# Editing a minibinder against a DUF1871 domain-containing protein

The target is a DUF1871 domain-containing protein from Bacillales.

Target sequence: MVNKFLKDNYKKTFTIVEEIINQWDPLDLLAIDCPCDEYEFEIRQVAAAALRIDNAEELVREITEILYKAFDEDFKKSKDCLEIANKITNRLIS

Starting binder sequence: SRVIREAAELGEELLEFIRRENPNGKGKLQIRLIGRAIEFLEDSEVSKAIKFFEKLKEVIEDRGPSESNRRAVARVDRILEKLRALQ

In silico complex, binder last:
Amino acid sequence: MVNKFLKDNYKKTFTIVEEIINQWDPLDLLAIDCPCDEYEFEIRQVAAAALRIDNAEELVREITEILYKAFDEDFKKSKDCLEIANKITNRLIS
Amino acid sequence: SRVIREAAELGEELLEFIRRENPNGKGKLQIRLIGRAIEFLEDSEVSKAIKFFEKLKEVIEDRGPSESNRRAVARVDRILEKLRALQ
Repeated sequence: MVNKFLKDNYKKTFTIVEEIINQWDPLDLLAIDCPCDEYEFEIRQVAAAALRIDNAEELVREITEILYKAFDEDFKKSKDCLEIANKITNRLIS
Repeated sequence: SRVIREAAELGEELLEFIRRENPNGKGKLQIRLIGRAIEFLEDSEVSKAIKFFEKLKEVIEDRGPSESNRRAVARVDRILEKLRALQ
């Protein structure tokens, strides 16, 4: 029962996060014709974090860490993460 | 063509150089870009490969000056020179 509920919420959350992360395109990879699922691994991690975390401030830290772990110092857009976390949180409560 | 094959070989050598210079799982974006560029060369998509090597150069330059980065950029420039001659 609980696992089904979490799975359904994960699918919704994944879709929201996917739209926001791909529009953001933080490494400019989609802009040069990388496949549309290029960020899928990072999107999965952000979606899982968004299910655990109910405020944007904690989510900012998680998003920043996820992208830094994936791309190390090539991730240059950490100051965008507050806006990204706010977009995710707002979409999830509406 | 021979030029495409030579560029792909230089790309494989660059990939090994980047892996050596970025141990412990570092350099993931550079590795992704080189791999994509090589795939495009294997498909004879020269214009797309050029875009990926140009992005790679930008990424390396954004990391700042170092001996390793200068050597990597020089290798990228050699590959780009060969590919641009086909355009």

All structures and outcomes described here are computed predictions rather than laboratory measurements.

## Arg19Lys and Val59Ala

Binder Arg19, in helix 1, has no lasting contact with the target, while Val59, in helix 3, grazes target Asp74. With lysine and alanine in their places, the variant is a poorer predicted binder than the starting design, which is retained. The contacts are essentially unchanged and do not explain the result.

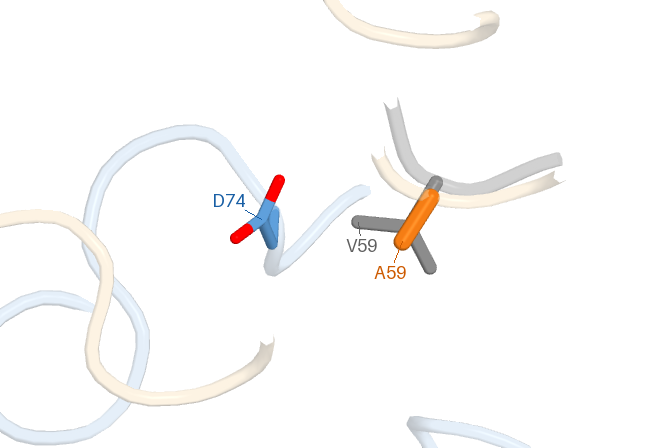
Val59Ala beside target Asp74, with the old side chain in gray, the new one in orange and the target in blue. Dashes in these pictures mark polar contacts in a single prediction; only those that persist from model to model count as bonds in the text.

## Lys28Val and Arg63Met

Binder Lys28, in helix 2, brushes target Lys69, Ala70 and Asp72. Binder Arg63, in helix 3, forms salt bridges with the target's acidic loop of Asp72, Glu73 and Asp74. Making both hydrophobic is computed to be strongly unfavorable.

Met63 finds no stable partner, and Val28 only skims target Asp72, which loses its contacts with binder Lys26 and Gly27. Removing positive charge beside the acidic loop is the likely cause.

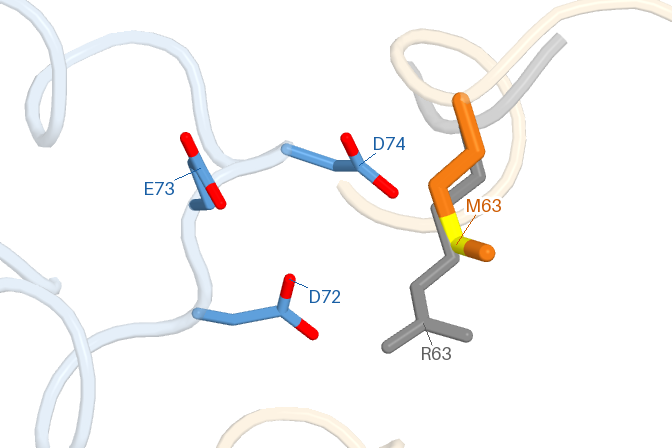
Arg63Met with target Asp72, Glu73 and Asp74.

## Arg32Met and Arg63Ala

Binder Arg32, in helix 2, forms salt bridges with target Glu38 and Glu42, hydrogen-bonds to the Glu38 backbone and rests against Phe71. Here it becomes methionine, while Arg63, the acidic loop's partner, becomes alanine. The result is a poorer predicted binder.

Met32 lies against target Leu29 and Cys34, and Ala63 makes no sustained contact. Hydrophobic packing apparently cannot replace the lost charge pairs.

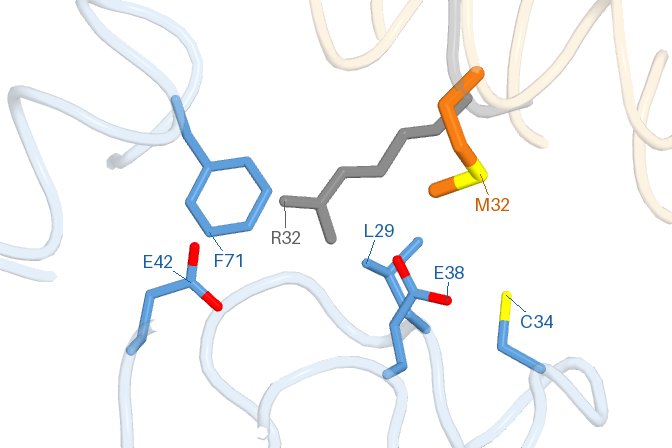
Arg32Met with target Leu29, Cys34, Glu38, Glu42 and Phe71.

## Lys28Ser and Phe52Ile

Binder Phe52, in helix 3, sits against target Ile32 and Cys34. It becomes isoleucine, and the lightly engaged Lys28 becomes serine. This pair is computed to be favorable and gives the best design so far.

Ile52 keeps the contact with target Ile32, while Ser28 grazes target Ala70 and Asp72. A smaller hydrophobic side chain at binder position 52 may fit more easily, although neither edit is tested alone.

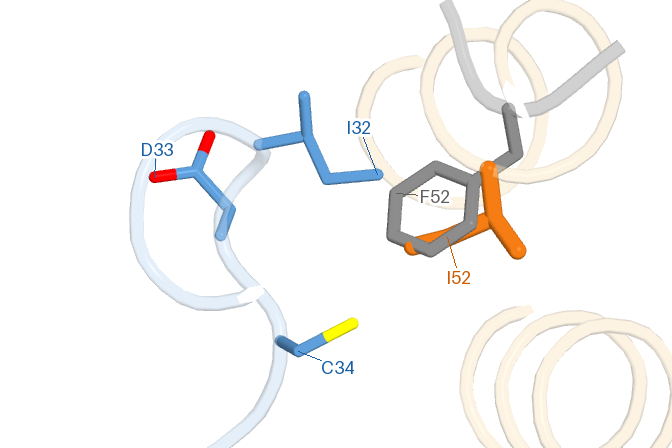
Phe52Ile with target Ile32, Asp33 and Cys34.

## Arg32Met and Val59His

Methionine replaces binder Arg32, which pairs with target Glu38 and Glu42, and histidine replaces Val59 beside target Asp74. The variant is a much poorer predicted binder than the best design so far.

Met32 touches target Leu29 and Glu38 but cannot form salt bridges, a probable source of the penalty. His59 makes only glancing contacts, and binder Lys55 loses its hydrogen bond to target Leu27.

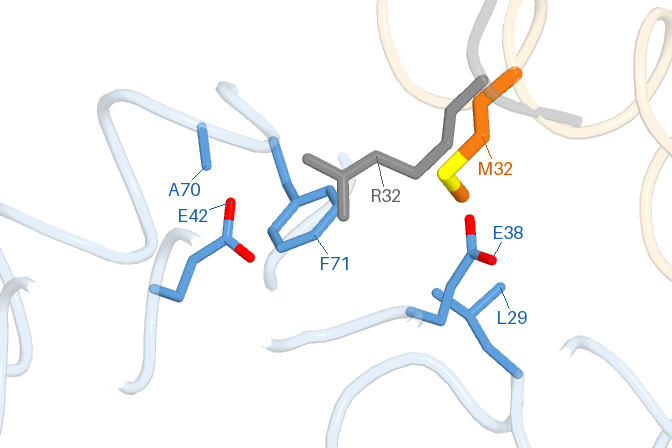
Arg32Met with target Leu29, Glu38, Glu42, Ala70 and Phe71.

## Arg63Glu

This edit reverses the charge of binder Arg63, which pairs with target Asp72, Glu73 and Asp74. It is computed to be highly unfavorable.

Glu63 puts a negative charge near target Asp74, and the backbone hydrogen bond between binder Gly27 and target Asp72 disappears. Attraction has presumably given way to repulsion.

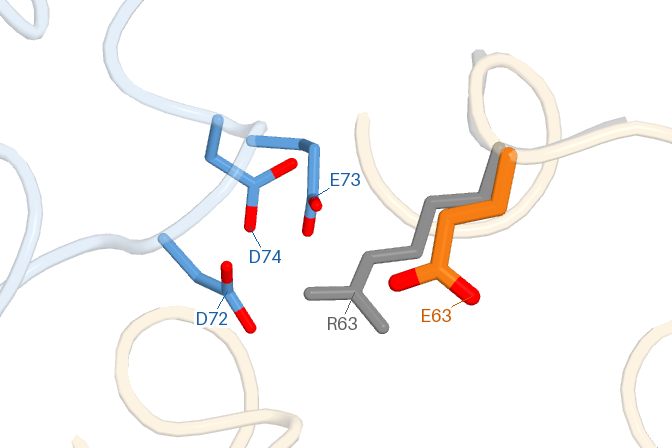
Arg63Glu with target Asp72, Glu73 and Asp74.

## Leu33Met and Phe40Lys

In binder helix 2, Leu33 lightly touches target Leu29 and Ile32, and Phe40 just reaches target Asp33. Changing them to methionine and lysine yields a poorer predicted binder.

Met33 settles against target Ile32, but Lys40 remains marginal. Target Asp33 switches its salt bridge from binder Lys51 to Lys48, and binder Lys55 loses its hydrogen bond. These rearrangements may outweigh the added packing.

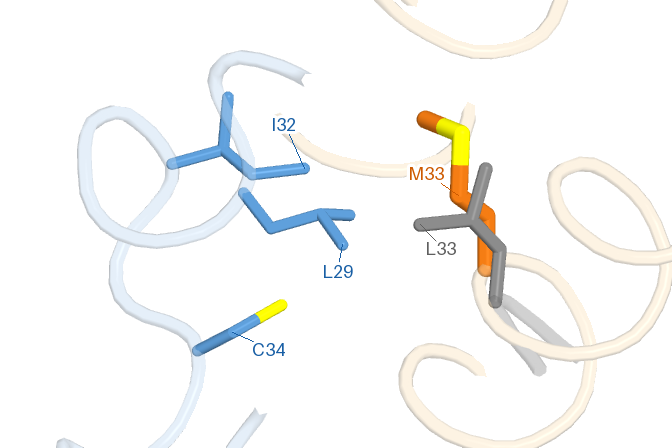
Leu33Met with target Leu29, Ile32 and Cys34.

## Arg32Tyr and Lys48Arg

Binder Arg32, spanning target Glu38, Glu42 and Phe71, becomes tyrosine. Binder Lys48, which leans on target Asp33 from helix 3, becomes arginine. Together the edits are computed to be strongly unfavorable.

Tyr32 hydrogen-bonds to target Glu38, and Arg48 to the backbone of target Asp33. A neutral hydrogen bond at position 32 seems a poor substitute for salt bridges, though Arg48 may share responsibility.

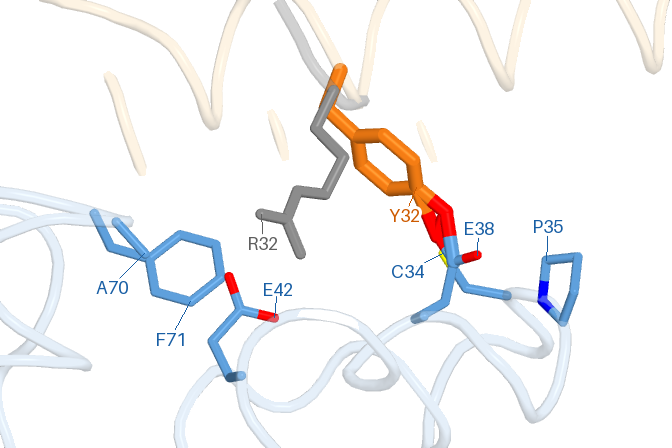
Arg32Tyr with target Cys34, Pro35, Glu38, Glu42, Ala70 and Phe71.

## Phe40Tyr

This edit adds a hydroxyl to binder Phe40, whose ring grazes target Asp33. The variant is a better predicted binder, and the edit is carried forward.

Tyr40 hydrogen-bonds to the backbone of target Asp33. The hydroxyl probably turns a loose contact into a specific one, enough to offset the loss of packing between binder Ile52 and target Ile32.

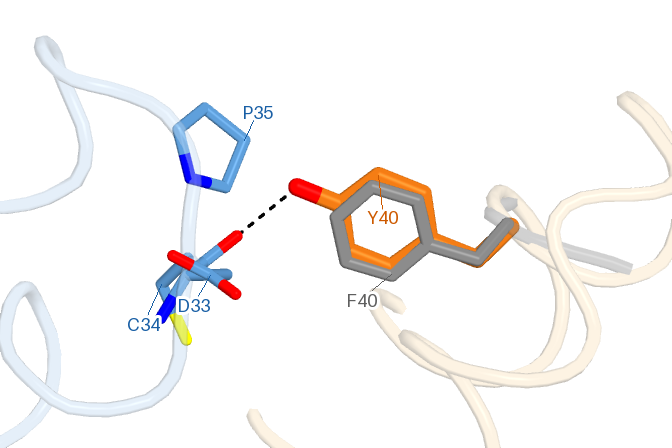
Phe40Tyr with target Asp33, Cys34 and Pro35.

## Leu15Ile

Binder Leu15, in helix 1, has no persistent target contact. Swapping it for isoleucine leaves predicted binding about the same, so leucine stays.

Ile15 also lies outside the interface, which probably explains the tolerance. Binder Arg63 loses its salt bridge with target Asp72 at no evident cost.

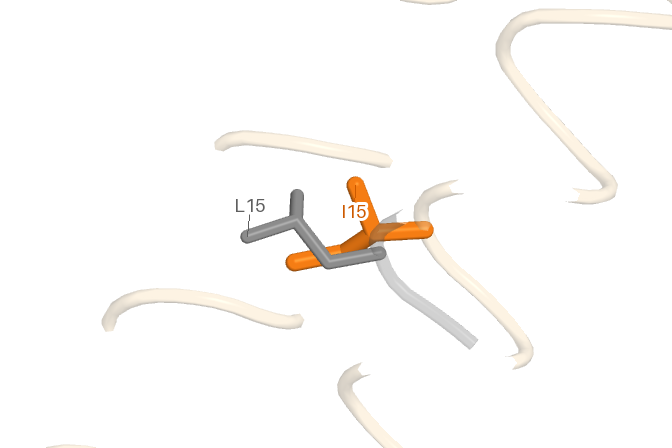
Leu15Ile, with no target residue near enough to be drawn.

## Ser28Lys and Lys55Tyr

Binder Ser28, which skims target Ala70 and Asp72, reverts to lysine. Binder Lys55, in helix 3, hydrogen-bonds to the backbone of target Leu27 and lies against Ile32; it becomes tyrosine. The combination is computed to be favorable, and both edits are kept.

Tyr55 preserves those contacts and adds packing against target Asp28. Lys28 now rests on target Ala70 and makes backbone hydrogen bonds with Lys69 and Asp72. The broad ring and the longer reach of lysine may both contribute.

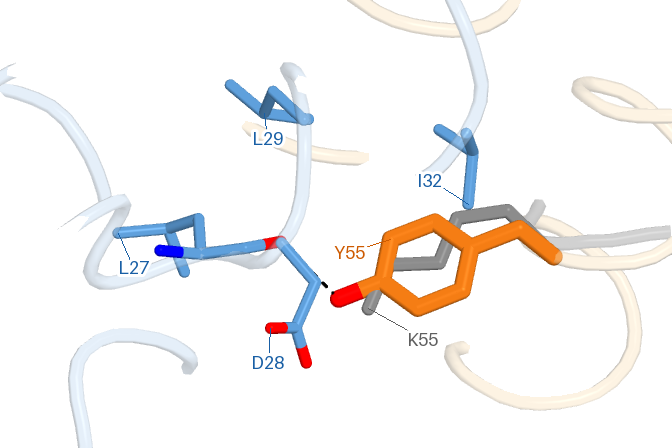
Lys55Tyr with target Leu27, Asp28, Leu29 and Ile32.

## Ile52Tyr

In the best design so far, binder Ile52 nestles against target Cys34. Tyrosine here makes a much poorer predicted binder.

Tyr52 still meets Cys34, so the contacts offer no explanation. A bulky ring with a polar tip may fit badly, consistent with the earlier gain from the variant that removes Phe52.

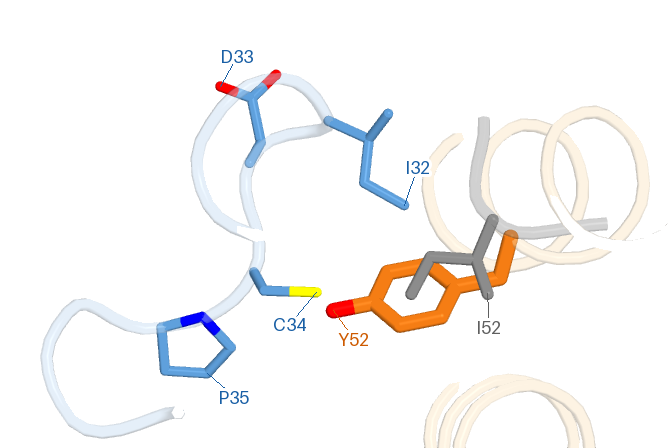
Ile52Tyr with target Ile32, Asp33, Cys34 and Pro35.

## Val59His

Binder Val59, in faint contact with target Asp74, now changes to histidine on its own. The edit is computed to be unfavorable.

His59 presses against Asp74 and hydrogen-bonds to it, so the contacts alone would suggest a gain. Perhaps burying polar groups costs more than the new bond returns.

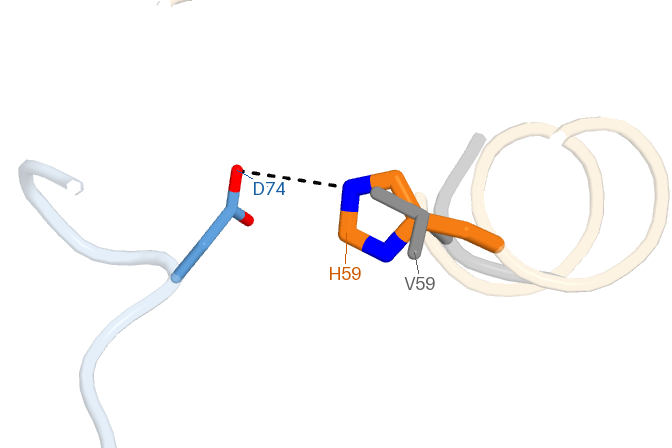
Val59His with target Asp74.

## Arg32Val and Lys51Leu

Binder Lys51, in helix 3, lies along target Ile32 and forms a salt bridge with Asp33. It becomes leucine, while binder Arg32, the partner of target Glu38 and Glu42, becomes valine. A far poorer predicted binder results.

The binder cannot be placed reliably on the target, so its new contacts are unknown. Losing charge pairing at both sites plausibly leaves it poorly anchored.

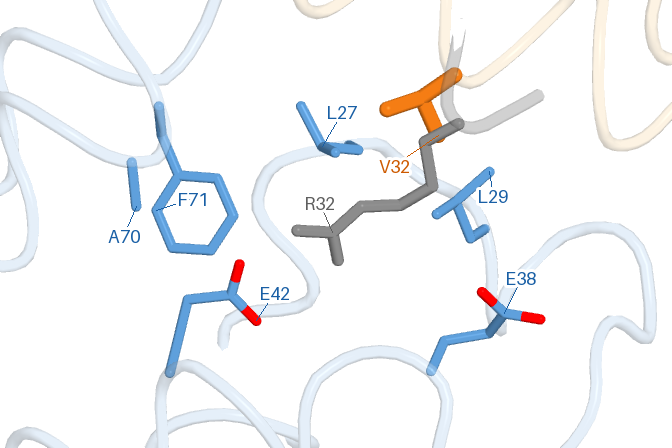
Arg32Val with target Leu27, Leu29, Glu38, Glu42, Ala70 and Phe71.

## Lys51Ile and Tyr55Glu

Isoleucine replaces binder Lys51, which pairs with target Asp33, and glutamate replaces Tyr55, which contacts target Leu27, Asp28 and Ile32. These edits are computed to be very unfavorable.

Both new residues still touch target Ile32, but the salt bridge, the Leu27 hydrogen bond and the Asp28 packing are gone. Those losses, with added negative charge near an acidic surface, probably account for the decline.

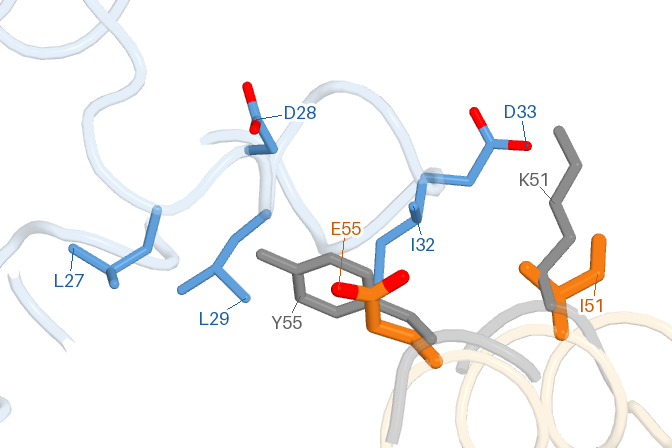
Tyr55Glu and Lys51Ile with target Leu27, Asp28, Leu29, Ile32 and Asp33.

## Lys28His

Binder Lys28 contacts target Lys69, Ala70 and Asp72. With histidine in its place, predicted binding is essentially unchanged, and lysine is retained.

His28 keeps the Ala70 packing and the backbone hydrogen bond to Asp72. The lost bond to Lys69 therefore seems dispensable.

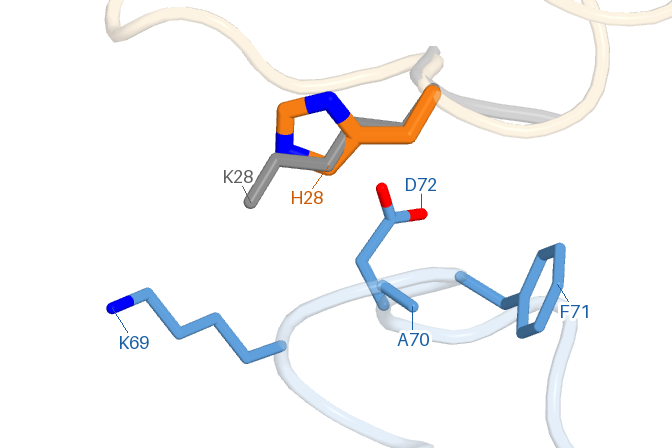
Lys28His with target Lys69, Ala70, Phe71 and Asp72.

## The final design: Phe40Tyr, Phe52Ile and Lys55Tyr

The best design overall is the variant produced by Ser28Lys and Lys55Tyr. Because that step restores Lys28, it differs from the start only by Phe40Tyr, Phe52Ile and Lys55Tyr. It is a far better predicted binder than the starting design, with a confidently modelled interface.

Final binder sequence: SRVIREAAELGEELLEFIRRENPNGKGKLQIRLIGRAIEYLEDSEVSKAIKIFEYLKEVIEDRGPSESNRRAVARVDRILEKLRALQ

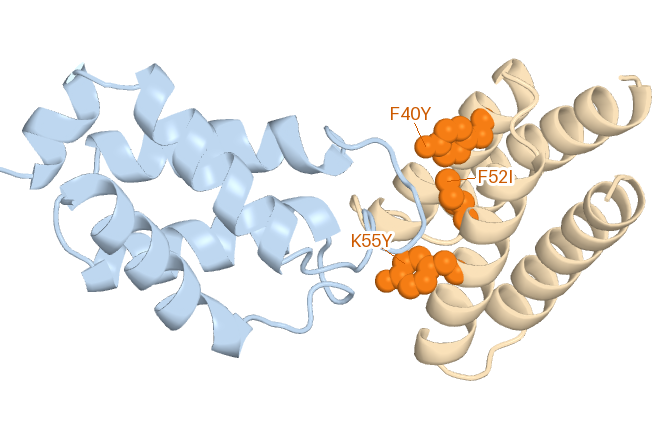
The final complex, with the target in pale blue, the binder in pale orange and the side chains that differ from the start as orange spheres.

## What this target wants from a binder

The predictions favor positive side chains facing the target's acids: binder Arg32 at Glu38 and Glu42, Arg63 at the acidic loop, and probably Lys51 at Asp33. Binder Gly27, Leu29 and Arg36 also form part of the interface, although no edit tests them.

Along the target loop from Leu27 to Pro35, the favored design uses tyrosines at binder positions 40 and 55, which combine packing with hydrogen bonds to the target backbone, and a compact hydrophobic isoleucine at 52. Binder position 28 accepts lysine or histidine.

The predictions disfavor neutral replacements for binder Arg32 or Arg63, glutamate at 63 and probably at 55, tyrosine at 52, and histidine at 59, even though that histidine adds a hydrogen bond.